The target was ribosomal RNA large subunit methyltransferase H from Alphaproteobacteria.

Target sequence: MRLHIIAVGKGRTSPEATLTSAWLARLPAGGELSEIDSKLPAGTARCDDEAARILKHVPSDAALVAFDPKGRDCSSEELANLLSLWQDEGRSRACFAIGGADGHGAAVLARADKTLSFGRAIWPHMLFRAMVAEQLYRATAILSGHPYHRPS

Starting minibinder: SNPERDADIRNFFEFLLSMLNGIRDFFQEEGDDEKARELIFHLVDLFFPQFVSYLGEENAEKLRDVIKENALDEDFKEIANEAFEEAFANR

Structure prediction before any mutation:
Amino acid sequence: MRLHIIAVGKGRTSPEATLTSAWLARLPAGGELSEIDSKLPAGTARCDDEAARILKHVPSDAALVAFDPKGRDCSSEELANLLSLWQDEGRSRACFAIGGADGHGAAVLARADKTLSFGRAIWPHMLFRAMVAEQLYRATAILSGHPYHRPS
Amino acid sequence: SNPERDADIRNFFEFLLSMLNGIRDFFQEEGDDEKARELIFHLVDLFFPQFVSYLGEENAEKLRDVIKENALDEDFKEIANEAFEEAFANR
């Protein structure tokens, strides 16, 4: 099952972008990053446009995670269990949506199979992408028994 | 003590230390220890105000120093976690 990060905002060359690419490249089935850039001014219309653009990257048979501050906290073991479940269900891929400054539009939240959080700390956006990529790599390491993951 | 804040502190450091160890592992495998150290120091310095907010200045400084001193150690994750637990207990 392929893993796909879909993030609002165009990234720049940075240490965080290098880390994101590095961990995605280590994923067993390959990893993908798609960037969404709405030209609309801040507000509800931009959130709706961003949601529509995110969903264009999400096949109807894909699993979708939305990252949201109000989402459920998720351990690396729980994330690994979700990936295993979706693999067993025959999902074509698992998509991981990272919203913009105004959060996710309603269409993304309604479509999401899970809405998750990595706690309440405020993370710089580009670093958050790297965190997601690292957690996906860690989850695949759990499923394969790779020594990268030690229980924490 | 506030159990919700304690959980926030533990979650923050769990993710951060996992990230720092991932940087060490990746760039050491690439043979680029200098890049691993640079990125770990960058992130620790970026988040140092949050260390102080969560742990107090003295504990934050001790944790930062342990992380920086051991950034390239193959046992980094264990060493950093032990330093965090000590700092957390001494708040």
């Amino acid at each position: 099952m392929r893993l796909h990060i879909i993030a609002v905002g165009k990234g720049r060359t940075s240490p965080e972008a290098t880390l994101t690419s590095a961990w995605l490249a280590r994923l067993p089935a390959g990893g993908e990053l798609s960037e969404i850039d709405s030209k609309l001014p801040a507000g509800t219309a931009r959130c709706d446009d961003e949601a529509a653009r995110i969903l264009k990257h999400v096949p109807s048979d894909a699993a979708l995670v939305a990252f949201d501050p109000k989402g459920r906290d998720c351990s690396s073991e729980e994330l690994a269990n979700l990936l295993s479940l979706w693999q067993d269900e025959g999902r074509s891929r698992a998509c991981f949506a990272i919203g913009g400054a105004d959060g996710h539009g309603a269409a993304v939240l309604a479509r999401a199979d899970k809405t998750l959080s990595f706690g309440r700390a405020i993370w710089p956006h580009m670093l958050f992408r790297a965190m997601v990529a690292e957690q996906l790599y860690r989850a695949t390491a759990i499923l394969s028994g790779h020594p990268y993951h030690r229980p924490s | 003590s506030n159990p919700e804040r304690d959980a926030d502190i533990r979650n923050f450091f769990e993710f951060l230390l996992s990230m720092l160890n991932g940087i060490r592992d990746f760039f050491q495998e690439e043979g680029d220890d200098e890049k691993a150290r640079e990125l770990i120091f960058h992130l620790v310095d970026l988040f140092f105000p949050q260390f102080v907010s969560y742990l107090g200045e003295e504990n934050a400084e001790k944790l930062r120093d342990v992380i920086k001193e051991n950034a390239l150690d193959e046992d980094f994750k264990e060493i950093a976690n032990e330093a965090f637990e000590e700092a957390f207990a001494n708040r």

Every structure and binding outcome here came from computation, with nothing measured experimentally.

The first step, F26→P in the binder's helix 1, decreased predicted affinity. The phenylalanine had rested against target A22 and R26, and the proline variant could not be placed reliably on the target. Proline removes the aromatic ring and lacks the backbone NH that a helix needs, so either lost packing or a distorted helix could have been responsible. The starting design stayed as the baseline.

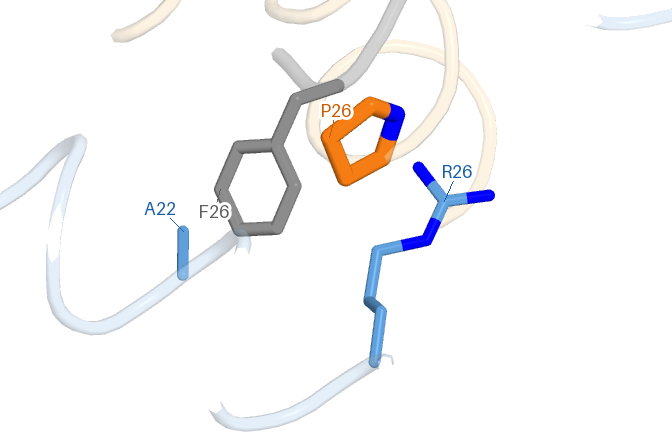
Binder F26→P beside target A22 and R26, with the old side chain in gray, the new one in orange and target residues in blue. Dashes in these pictures mark polar contacts in a single prediction; the discussion ignores those that don't recur across predictions.

F15→L + G22→Q, both in helix 1, was expected to reduce affinity and was dropped. Binder F15 had nestled against target F118, W123, M131 and Q135, while G22 only grazed target W23 and Y148. No dependable binding pose emerged afterward. Leucine may have filled its site poorly, or glutamine may have crowded the target, but the swaps were not tested separately.

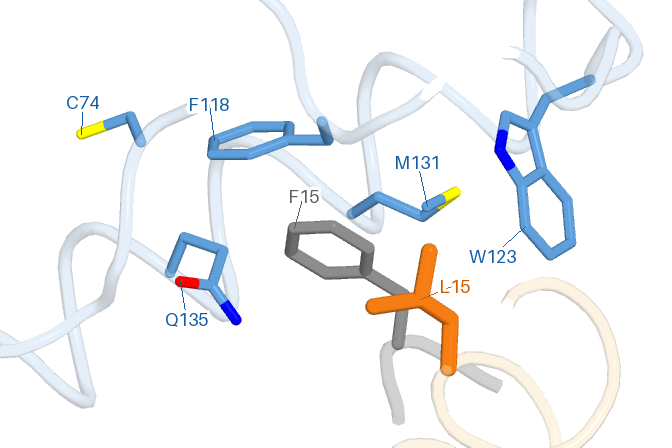
Binder F15→L among target C74, F118, W123, M131 and Q135.

With F12→Y + L43→N, predicted affinity fell, so the baseline held. Binder F12 had touched target A121 and W123, and L43 in helix 2 had met target L127. The variant's position was uncertain. Putting a polar amide against a leucine was a plausible cost, although the added tyrosine hydroxyl could also have contributed.

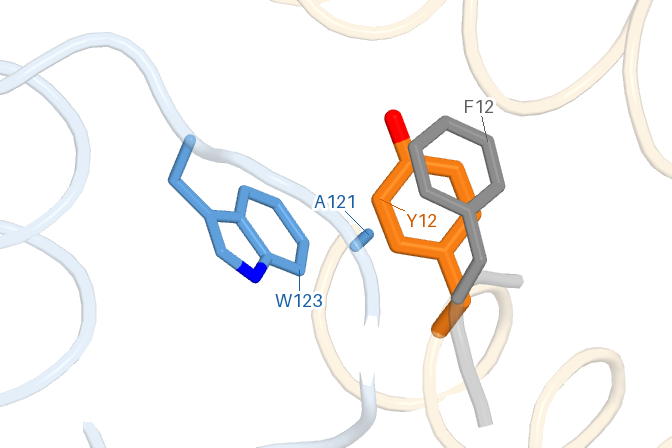
Binder F12→Y near target A121 and W123.

F15→I + I23→D brought a large decrease in predicted affinity and was discarded. Besides changing the ring at binder position 15, it replaced an isoleucine that had leaned on target L19 and W23. The new contacts could not be assigned. Burying a carboxylate in that nonpolar patch would probably be expensive, but the step did not isolate that effect.

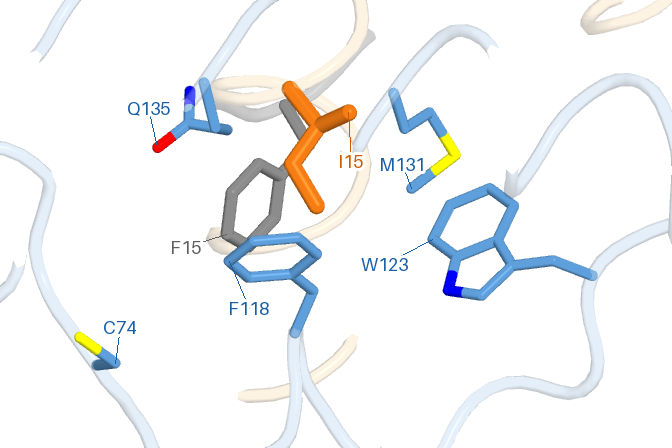
Binder F15→I among target C74, F118, W123, M131 and Q135.

E29→Y left predicted affinity about the same and was not kept. The glutamate in helix 1 had formed a salt bridge with target R26, whereas tyrosine only brushed that arginine. This suggested that the bridge contributed little.

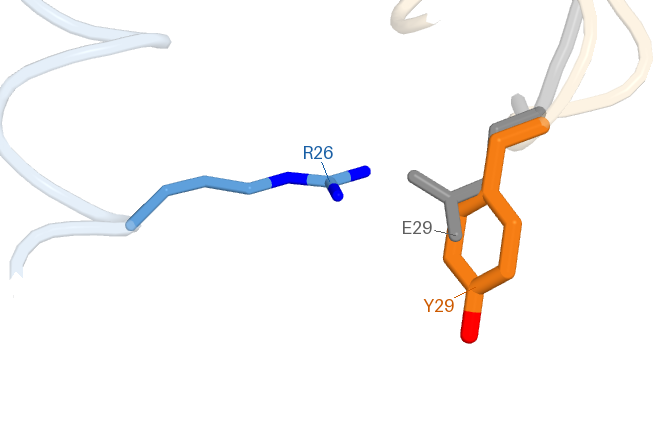
Binder E29→Y beside target R26.

The pair E4→Q + I23→L lowered predicted affinity and was set aside. Glutamine removed the charge behind binder E4's salt bridge with target R120, and leucine shifted the branching of the side chain facing target L19 and W23. Without a trustworthy model of the complex, neither swap could be singled out.

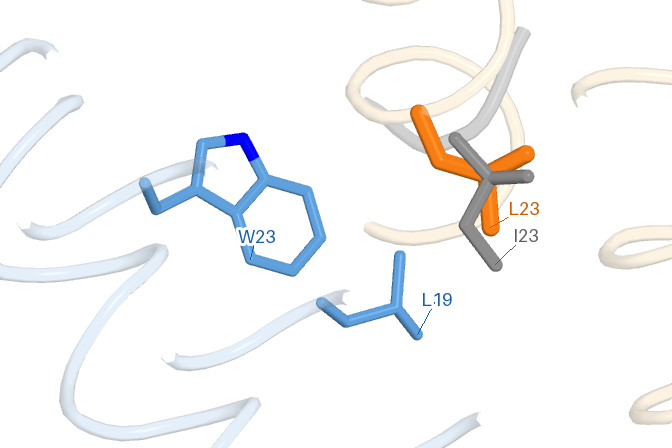
Binder I23→L next to target L19 and W23.

K77→E, in helix 4, was expected to reduce affinity. Binder K77 had sat near the similarly positive target R138, so reversing the charge looked helpful on paper. However, the variant had no well-defined binding pose, and the contacts did not explain the loss. The lysine stayed.

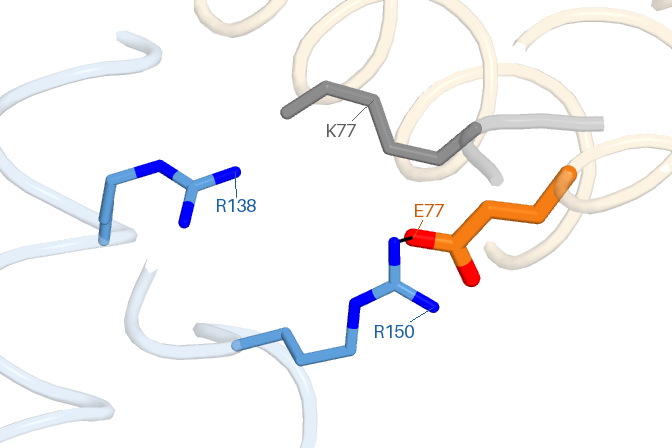
Binder K77→E near target R138 and R150.

After E29→D, predicted affinity was essentially unchanged. The shorter acid still made the salt bridge with target R26, apparently offering nothing extra, and the baseline kept E29.

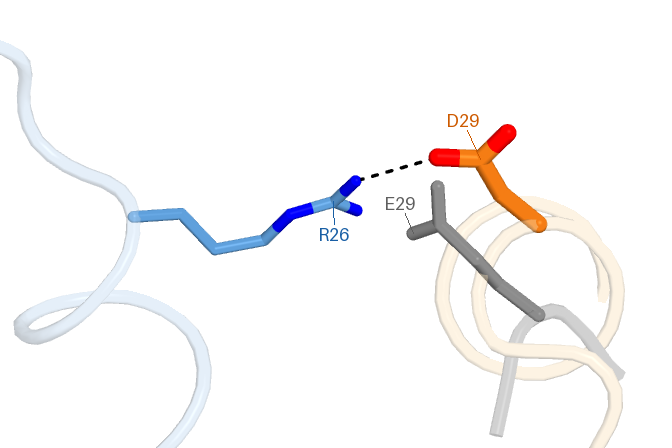
Binder E29→D beside target R26.

E29→A made no appreciable difference to predicted affinity either, and was not adopted. Alanine gave up the bridge to target R26 and made no lasting contact of its own. Since aromatic, acidic and small replacements all fared alike, binder position 29 seemed to carry little of the interface.

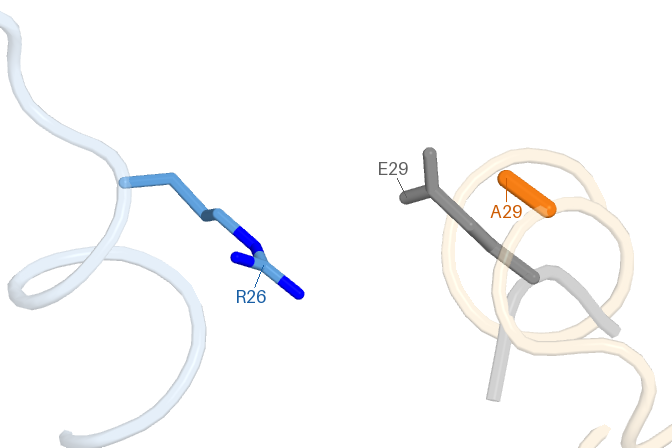
Binder E29→A beside target R26.

With D8→L in helix 1, predicted affinity held steady. Aspartate had lain against target R120, and leucine kept that contact while also reaching target A121. The added nonpolar contact brought no evident benefit, so binder D8 remained.

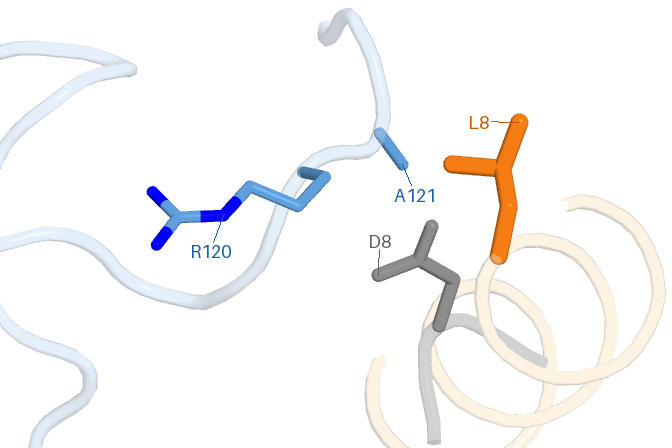
Binder D8→L near target R120 and A121.

F15→R greatly increased predicted affinity and became the new baseline. Arginine kept the phenylalanine's packing against target F118, W123 and M131, though not Q135. It added a salt bridge with target D73 and a hydrogen bond to the backbone of target C74, and binder N11 also gained a hydrogen bond to that aspartate. The likely explanation was that arginine suited both parts of this site: its hydrocarbon stem covered the nonpolar residues, while its charged tip reached polar partners that a phenyl ring could not satisfy.

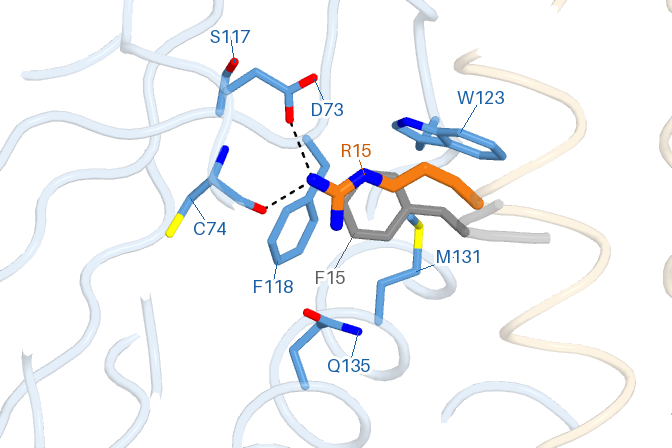
Binder F15→R among target D73, C74, S117, F118, W123, M131 and Q135.

On the R15 baseline, G22→Y + L39→I sharply decreased predicted affinity and was rejected. Where glycine had hardly met the target, tyrosine pressed against target W23, E134 and R138 and hydrogen-bonded to R138. Meanwhile, binder I23 and F26 lost contact with target W23, and binder D25 lost target Y148. In helix 2, isoleucine kept the leucine's contact with target P15 but not with L19. The bulky tyrosine may have made its contacts at its neighbors' expense, though the swap at 39 could have shared the blame.

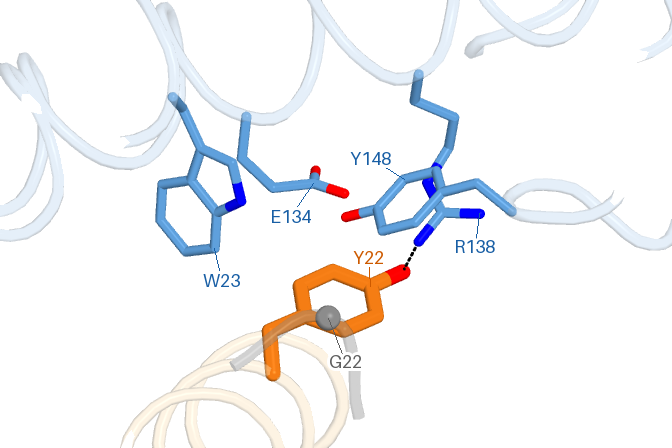
Binder G22→Y among target W23, E134, R138 and Y148.

I23→M was expected to reduce affinity substantially, so isoleucine stayed. Both side chains touched target L19 and W23, leaving the loss unexplained by contacts alone. Perhaps the compact, branched isoleucine fitted better than the longer, more flexible methionine. A strict shape preference would also agree with the earlier losses involving leucine and aspartate here, although those came paired with other swaps.

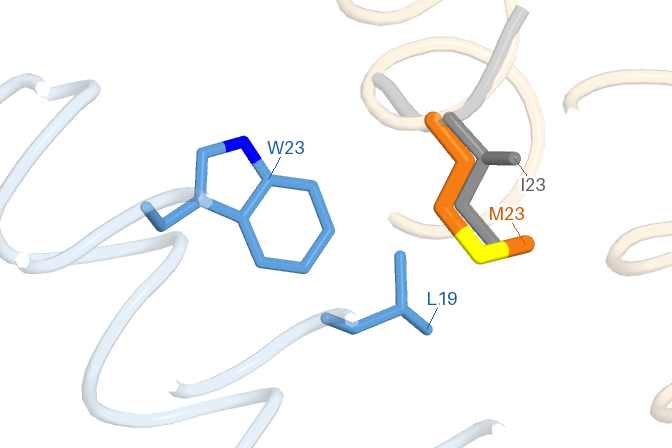
Binder I23→M next to target L19 and W23.

M19→V, in helix 1, decreased predicted affinity and was not carried forward. Methionine had spanned target W23, L127, A130 and M131, but valine reached only M131. It was probably too short to fill this hydrophobic patch.

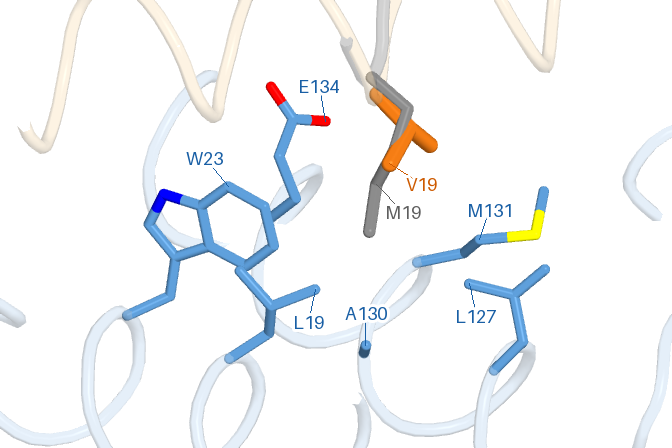
Binder M19→V among target L19, W23, L127, A130, M131 and E134.

With D25→I + L43→V, predicted affinity increased, and both swaps joined R15 in the baseline. Isoleucine lay against target Y148 as the aspartate had, and valine preserved the leucine's contact with target L127. Elsewhere, binder S18 gained a backbone hydrogen bond with target R138 and binder H42 settled against target E16, while binder E29 lost its bridge to target R26. A nonpolar side chain may have suited the tyrosine ring better, and the smaller valine may have let helix 2 sit closer. Neither swap could be credited alone.

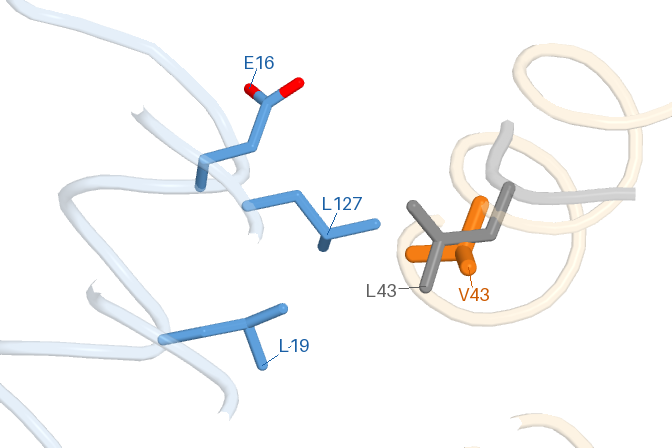
Binder L43→V near target E16, L19 and L127.

F47→L, in helix 2, was expected to enhance affinity and was kept. Leucine met the same target residues as phenylalanine, namely W123, P124 and L127, so the contacts offered no clear reason. The smaller side chain may simply have fitted that surface with less strain.

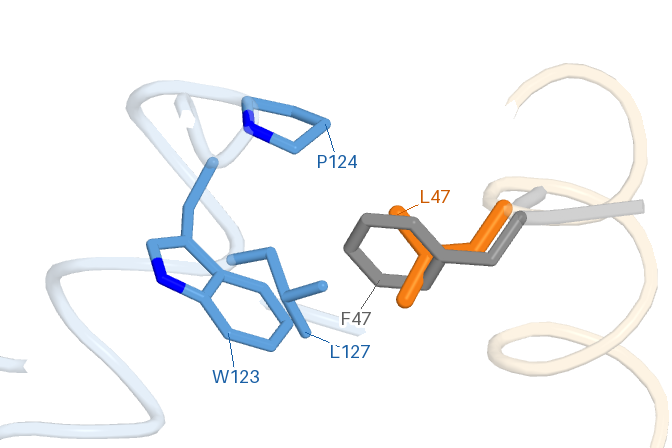
Binder F47→L against target W123, P124 and L127.

The best design overall carried F15→R + D25→I + L43→V + F47→L. Its predicted affinity was far higher than the starting design's, and its interface was modelled with confidence.

Final sequence: SNPERDADIRNFFERLLSMLNGIRIFFQEEGDDEKARELIFHVVDLLFPQFVSYLGEENAEKLRDVIKENALDEDFKEIANEAFEEAFANR

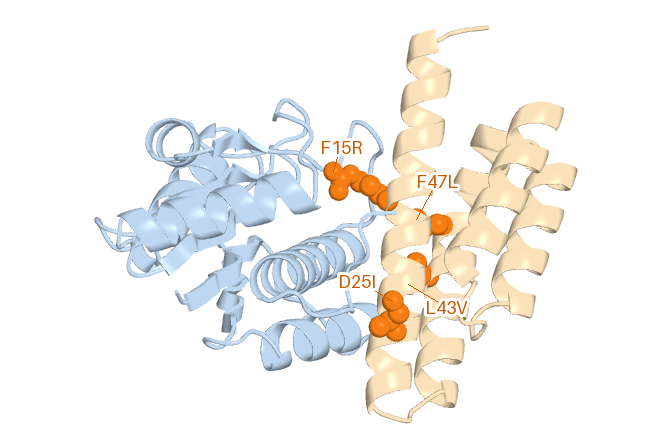
The whole final complex, with the target in pale blue, the binder in pale orange and the side chains that differ from the start as orange spheres.

Taken together, the predictions favored a binder that presented a nonpolar face from helices 1 and 2, with polar groups matched to specific partners. The clearest preference was arginine at binder position 15, packed against target F118 and W123 while bonding to D73 and the C74 backbone. Binder position 19 favored the reach of methionine, 23 favored isoleucine, and 47 favored leucine over phenylalanine. Isoleucine at 25 and valine at 43 were favored as a pair. Binder F12, F26 and L39 extended the packing in the final model, while E4 and D8 formed salt bridges with target R120.

The predictions argued against proline at binder position 26, valine at 19, methionine at 23 and glutamate at 77. Larger residues at 22, aspartate at 23 and asparagine at 43 also looked worth avoiding, though each was seen only in a double swap. Position 29 tolerated every replacement tried, so its salt bridge appeared dispensable.